Designing a minibinder for glutathione transferase

The target is glutathione transferase: MYTEGVADLGEMILLWPLCPPDQKNAKLTLIRERTTNRYLPAFEKVLKSHGQDYLVGNKLSKADIHLVELLYYVEELDSSLLANFPLLKGLKTRVSNLPAVKKFLQPGSQRKPPGTEKTLEQARKIFKF

The starting binder, our first template, is: SYLERQRGRPASRAVRRLVARFILLQSRLQEYASEAYADEMADRWERAADRAGSEEELVRAFDEIFREMERELARLQ

Predicted complex (target, then binder):
């Protein structure tokens, strides 16, 4: 359930730079709206519903790693988007401070979506955009 | 190829997932292996995409390449 939501939002953010130039602003507005009105509220509700430290309960799981990676992408996109989600901000802080998490976090910047201009151009050629 | 026939149409959910996965894995190869190896893998992606006649063939071909890239990244970490 929440794993599908993490993947859906992550895909929208990662693919956003590939939008045609005349569609990018409209797509960004849609991504912002969906983030704050659909995806983050659903994730926040999970944490609120059980009151424990992690998505599944009181133990760290891969789901937390994937969600925190997504929250970094969200914050890089627009730092104001997390403002109304204190439980998610708390989760991001807790997971980011765990020494063991480093092997689960993506190499490179934790705060930037991946995708250099070269990689995006390769994607355009491969996928026929 | 399947992707050429789809040019100009919105990408399916399956294709969007492949694009996202490509971006993530290529970024990691550039960082943890080499730019030359990442370019070689991108050429391999392109050749597989050009040969695939259906969405199912595309997904299957890319899953094979994904597994190889993940093994290489695991070896380097």
């Amino acid at each position: 359930m929440y794993t599908e939501g993490v993947a859906d939002l992550g895909e929208m953010i990662l693919l956003w730079p590939l939008c045609p130039p005349d569609q990018k602003n409209a797509k960004l507005t849609l991504i912002r709206e969906r983030t704050t009105n659909r995806y983050l509220p659903a994730f926040e509700k999970v944490l609120k519903s059980h009151g424990q430290d992690y998505l599944v309960g009181n133990k760290l799981s891969k789901a937390d790693i994937h969600l925190v990676e997504l929250l970094y992408y969200v914050e890089e996109l627009d730092s104001s988007l997390l403002a109304n989600f204190p439980l998610l901000k708390g989760l991001k802080t807790r997971v980011s401070n765990l020494p063991a998490v480093k092997k689960f976090l993506q190499p490179g910047s934790q705060r930037k979506p991946p995708g250099t201009e070269k990689t995006l151009e390769q994607a355009r050629k491969i996928f026929k955009f | 190829s399947y992707l050429e026939r789809q040019r100009g149409r919105p990408a399916s959910r399956a294709v969007r997932r492949l694009v996202a996965r490509f971006i993530l894995l290529q970024s990691r190869l550039q960082e943890y292996a080499s730019e030359a190896y990442a370019d070689e893998m991108a050429d391999r992606w392109e050749r597989a995409a050009d040969r695939a006649g259906s969405e199912e063939e595309l997904v299957r071909a890319f899953d094979e390449i994904f597994r190889e890239m993940e093994r290489e990244l695991a070896r380097l970490q």

All structures and binding effects here are computed estimates that would need confirming by experiment.

The first step changes I to V at position 23 and E to F at position 46. For binding, the pair is predicted to be very harmful. The shorter V23 keeps the target's P114 but loses T119, while F46 spreads from the target's I126 onto T119, Q122 and A123. The binder shifts, perhaps to accommodate the ring, though either edit could be responsible.

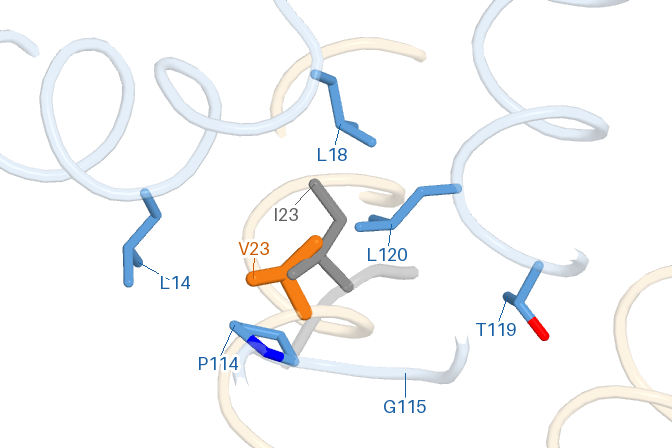
I to V at position 23, old side chain gray and new orange, with target residues including P114 and T119 in blue. Only one of the repeated predictions is pictured each time, with dashes for its possible hydrogen bonds; the discussion ignores those that don't recur across predictions.

Upon changing A to R at position 42 and F to I at position 62, the complex is expected to form about as readily as before. R42 meets the target's Q122 as alanine does, and I62 gives up the ring's contact with the target's F127. The template stays.

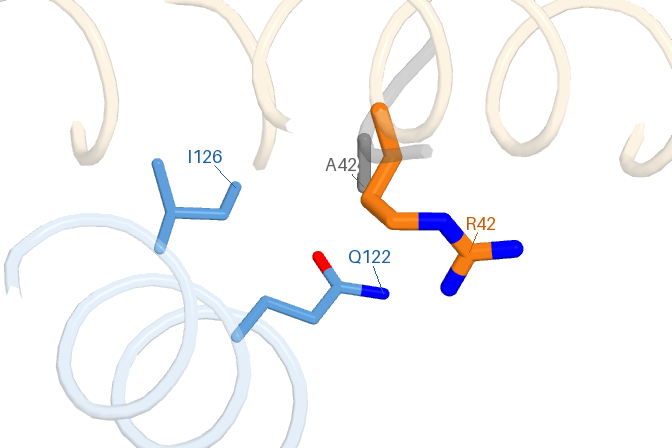
A to R at position 42, beside target Q122 and I126.

Editing R to Q at position 13 and A to E at position 20 leaves predicted potency about equal, and neither edit is kept. Q13 loses the salt bridge to the target's D8, and E20 sits near the target's similarly charged E11. A new bridge from the binder's R16 to E11 may compensate.

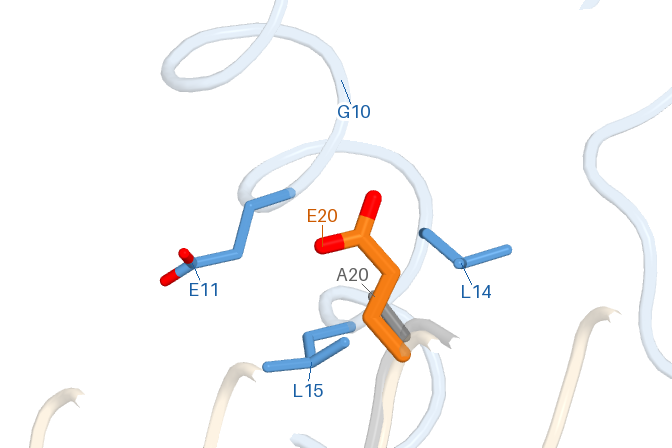
A to E at position 20, near target E11, L14 and L15.

Taken together, L to Y at position 3 and S to L at position 27 appear to strongly disfavor modelled binding. Position 3 trades the target's F127 for F129, and L27 only grazes the target around G115. The binder's I23 also loses the target's P114, so both ends of the interface may be disturbed.

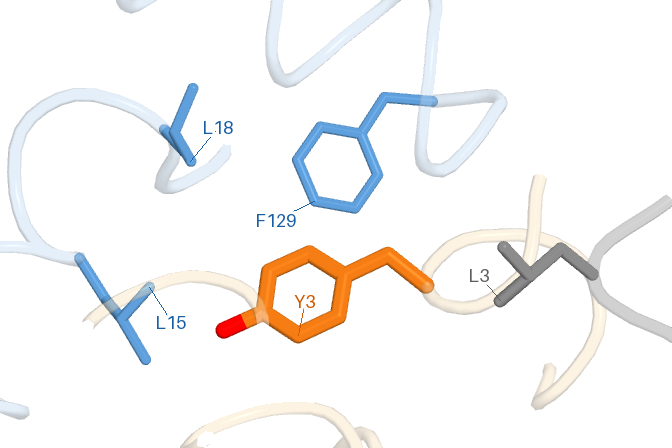
L to Y at position 3, with the old binder overlaid on the new pose, near target L15, L18 and F129.

When R to E at position 7 and R to Y at position 16 are introduced, the computed complex is about as tight, and the template stays. E7 still touches the target's K128, with no salt bridge despite the opposite charges. Y16 keeps the target's L15 and adds F129.

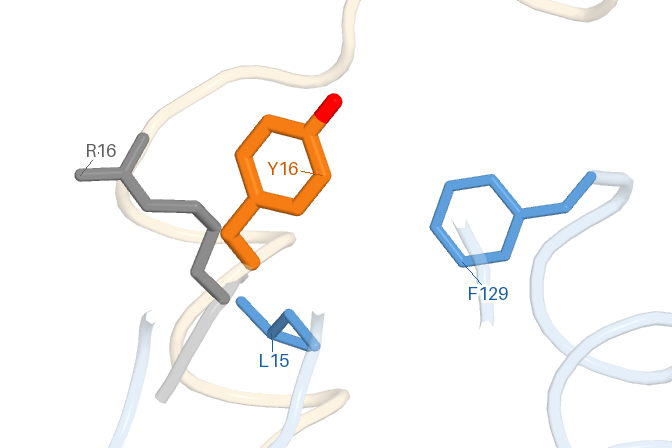
R to Y at position 16, beside target L15 and F129.

The next step, V to Y at position 19 and Y to H at position 32, is predicted to harm binding. V19 nestles against the target's L15, F127 and F129. Tyrosine reaches further and hydrogen bonds to the target's L14 backbone, but may crowd this greasy patch. H32 meanwhile loses a hydrogen bond to the target's G108 backbone.

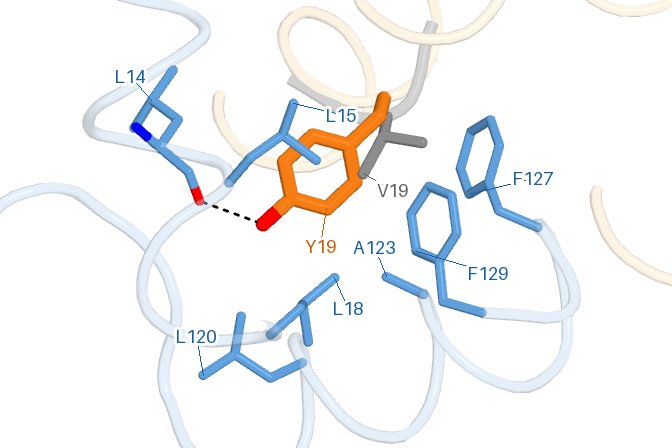
V to Y at position 19, among target L14, L15, F127 and F129.

Upon changing F to R at position 22 and R to M at position 28, the complex is expected to form far less readily. F22 lies across the target's Q122, A123, I126 and F127, whereas arginine keeps only I126 and a hydrogen bond to Q122. Position 28 hardly reaches the target, so losing the ring is the likelier cause.

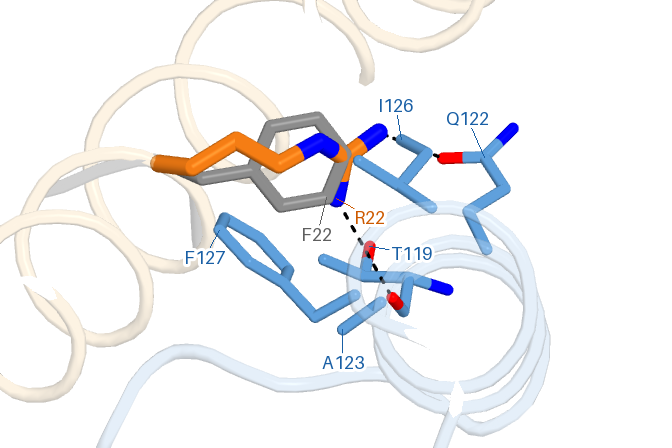
F to R at position 22, facing target Q122, A123, I126 and F127.

Editing Q to E at position 30 and W to H at position 45 is predicted to make the binder more potent, and this becomes the template. Q30 hydrogen bonds to the target's T119, while E30 engages both T116 and T119, plausibly because a carboxylate accepts hydroxyl hydrogen bonds well. The smaller H45 keeps the target's I126. Neither edit is tested alone.

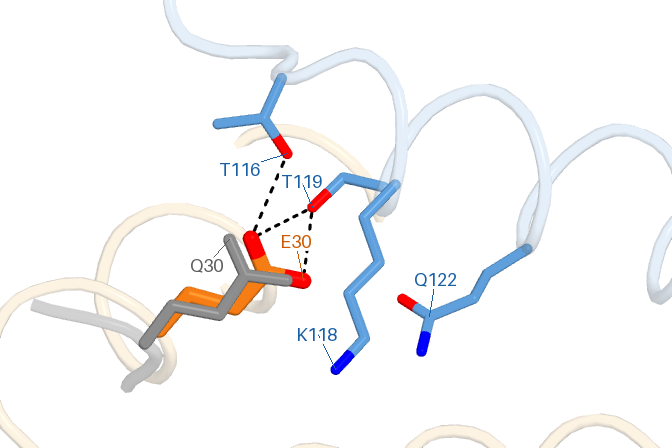
Q to E at position 30, near target T116, K118 and T119.

As a pair, V to I at position 19 and S to P at position 34 appear neutral for modelled binding and are not kept. I19 meets the same target residues as valine, L15, F127 and F129. Position 34, in a loop, makes no lasting contact either way.

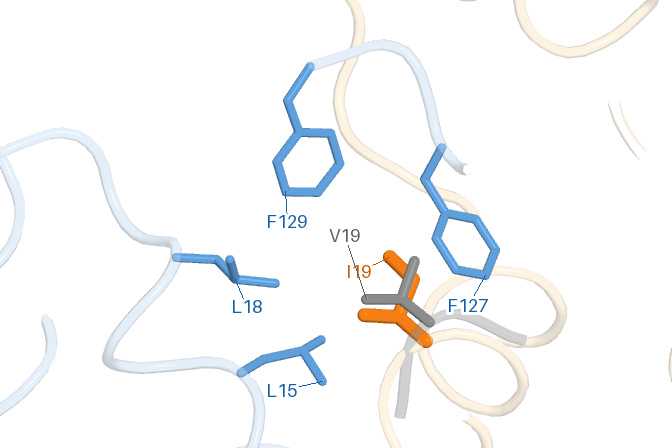
V to I at position 19, among target L15, F127 and F129.

When A to P at position 11 and H to L at position 45 are introduced, predicted affinity hardly moves, and the template stays. P11 adds a contact from a binder loop to the target's F129. L45 rests against the target's I126, as histidine and tryptophan do.

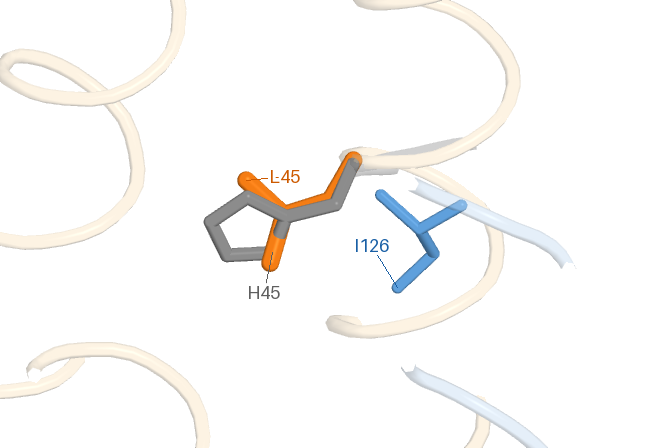
H to L at position 45, beside target I126.

For computed binding, L to A at position 18 and Y to F at position 32 are inconsequential, so both are dropped. Even the small A18 reaches the target's F127. In this template Y32 only brushes the target's S109 and Q110, leaving little for F32 to lose.

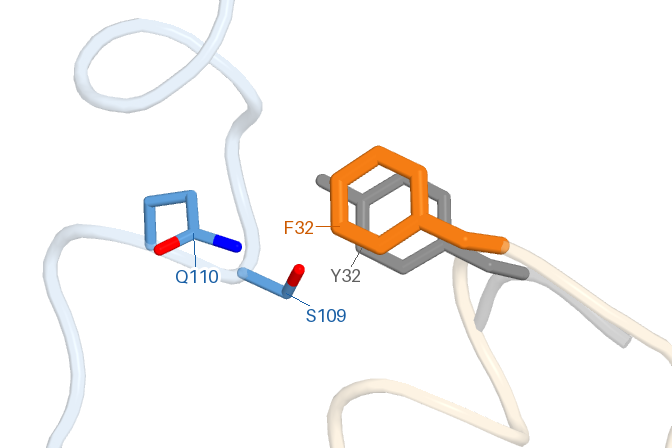
Y to F at position 32, near target S109 and Q110.

Upon changing Y to H at position 32 and E to Q at position 46, the complex is expected to form about as readily, and the template stays. H32 makes no lasting contact, and position 46 moves from the target's K125 to I126. Tolerance of H32 hints that Y19 caused the earlier setback, although the template differs.

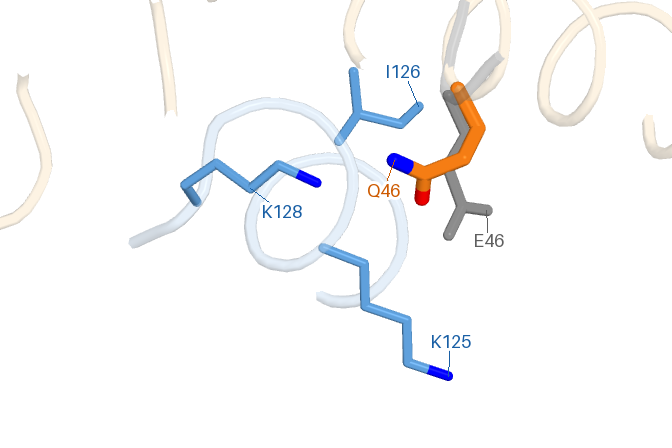
E to Q at position 46, near target K125, I126 and K128.

Editing E to Q at position 31 and D to W at position 39 leaves predicted potency similar, and neither is kept. Q31 loses the target's S109, and W39 forfeits a salt bridge to the target's K118 and a hydrogen bond to Q122. The contacts do not explain why this costs so little.

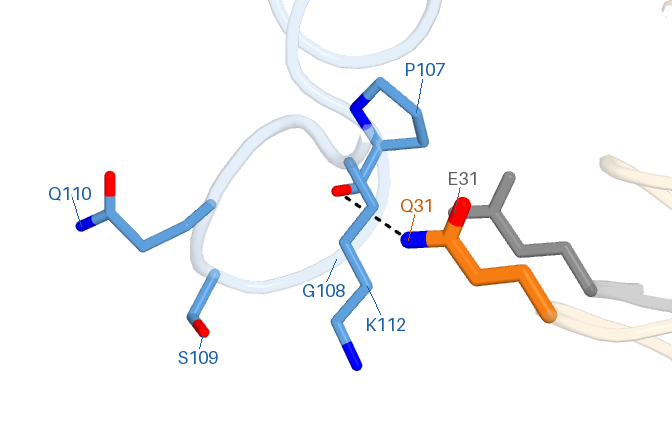
E to Q at position 31, near target P107, S109 and Q110.

Taken together, V to I at position 19 and Q to H at position 26 appear neutral for modelled binding. Isoleucine again preserves valine's hydrophobic contacts, while H26 only skims the target's T119, where glutamine rests. The template is unchanged.

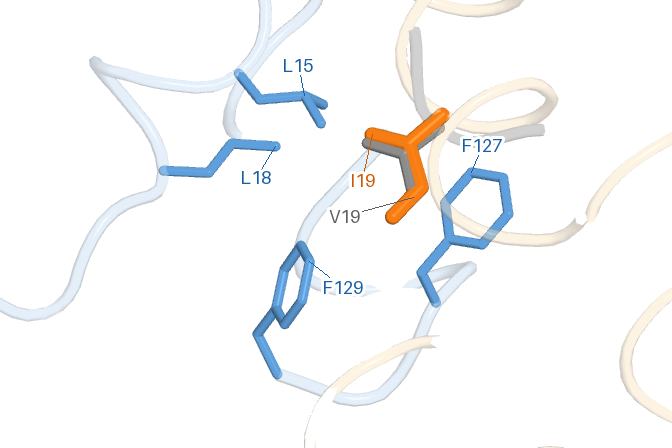
V to I at position 19, with target L15, L18, F127 and F129.

When I to L at position 23 and E to Q at position 35 are introduced, the computed complex is about as tight, and both are set aside. L23 exchanges the target's L14, P114 and T119 for L120, another nonpolar partner. The uncharged Q35 loses a salt bridge to the target's K118.

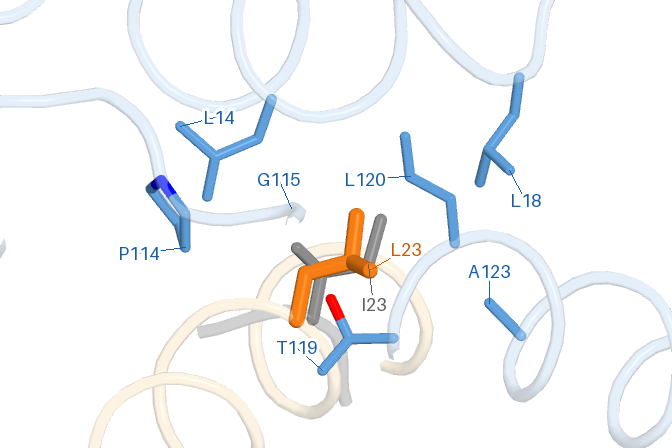
I to L at position 23, among target L14, P114, T119 and L120.

For predicted binding, Y to N at position 32 and E to D at position 46 make little difference, so the template stays. N32 is out of contact, and D46 forms salt bridges to the target's K125 and K128. Any gain may be offset as the binder's E30 trades its threonine hydrogen bonds for a bridge to the target's K118.

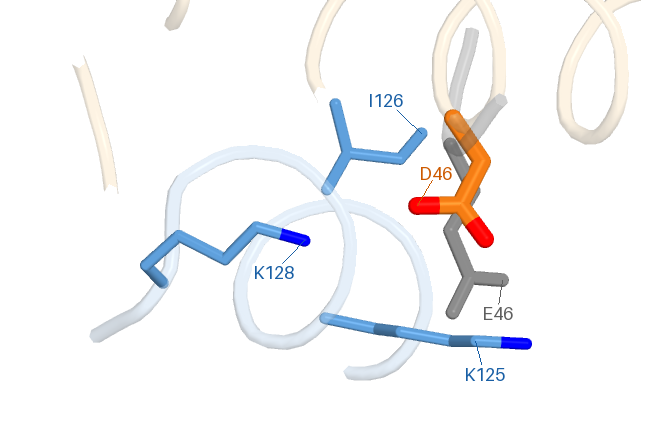
E to D at position 46, near target K125, I126 and K128.

Upon changing L to R at position 24 and S to P at position 34, the complex is expected to form more readily, giving a new template. L24 touches the target's P114, while the long, positive R24 lies against the target's L14 and forms a salt bridge with E69. P34 makes no lasting contact and was part of a neutral step earlier, which suggests, without proving, that arginine drives the gain.

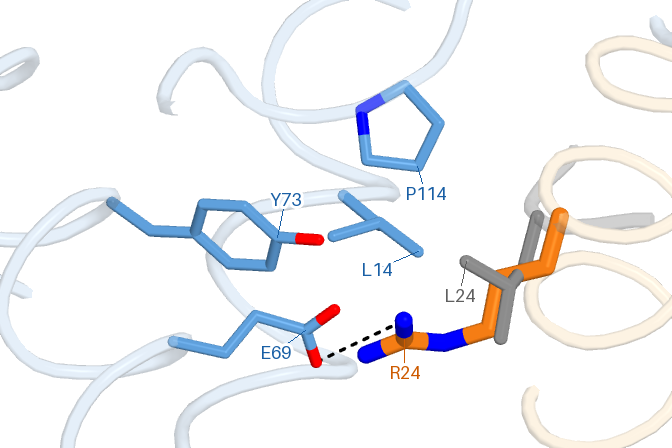
L to R at position 24, near target L14, E69, Y73 and P114.

Editing R to I at position 24 and S to H at position 27 is predicted to make the binder less potent. I24 keeps the target's L14 but cannot pair with E69. H27 touches the target's P114 in place of serine's hydrogen bond to the G115 backbone. Either polar loss could matter.

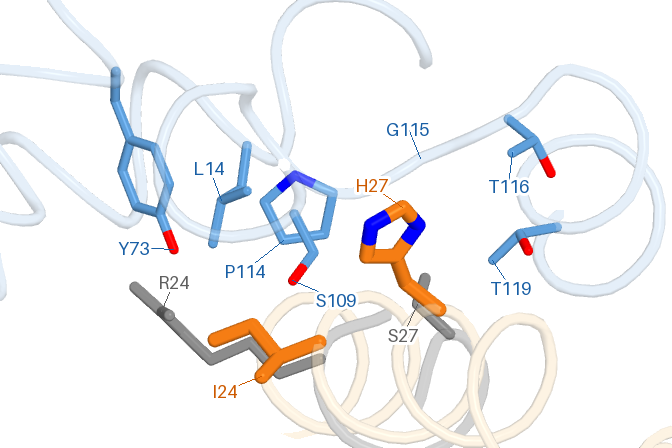
R to I at position 24 and S to H at position 27, near target L14, P114 and G115.

As a pair, F to T at position 22 and A to V at position 49 appear to disfavor modelled binding. Of the ring's target partners, T22 retains only F127, while V49 keeps the target's I126 and adds K128. As with R22, poorer coverage of the target helix is a plausible cause.

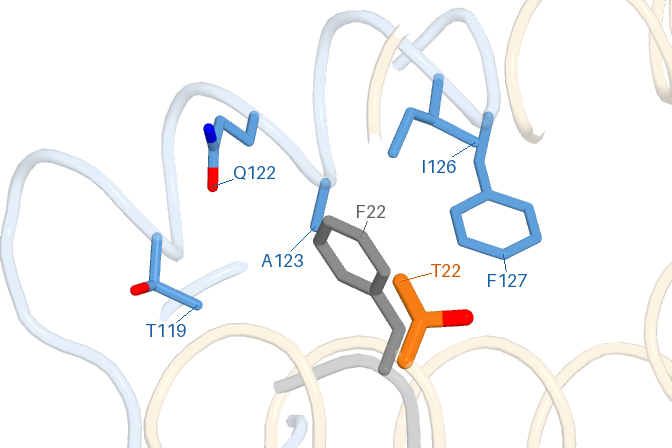
F to T at position 22, facing target Q122, A123, I126 and F127.

The best design carries R24, E30, P34 and H45, and is predicted to bind far better than the start: SYLERQRGRPASRAVRRLVARFIRLQSRLEEYAPEAYADEMADRHERAADRAGSEEELVRAFDEIFREMERELARLQ

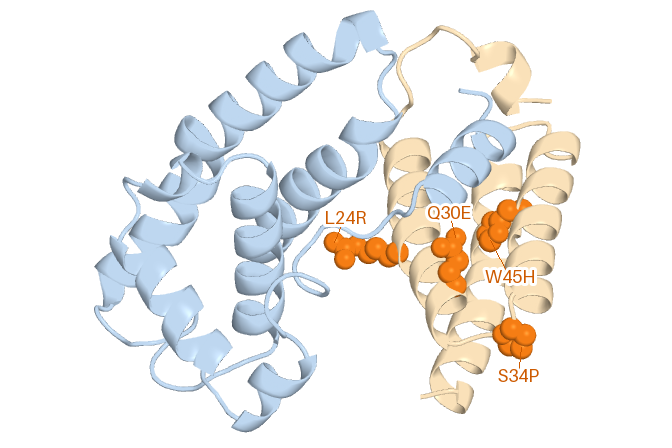
The final complex, target pale blue and binder pale orange, with side chains that differ from the start as orange spheres.

The predictions favor a hydrophobic center on the binder's second helix. That means phenylalanine at 22 against the target's A123, I126 and F127, valine or isoleucine at 19 against its L15, F127 and F129, and isoleucine or leucine at 23. Alongside, they favor arginine at 24 for the target's E69, serine at 27 for its G115 backbone, and glutamate at 30 for its T116 and T119.

Binder positions 32 and 45 accept varied side chains, and the salt bridges from 13, 35 and 39 each seem dispensable. The predictions discourage replacing the ring at 22, tyrosine at 19, bulk at 27, and the pairs V23 with F46 and Y3 with L27. Because edits always come in pairs, each single-position preference remains an inference.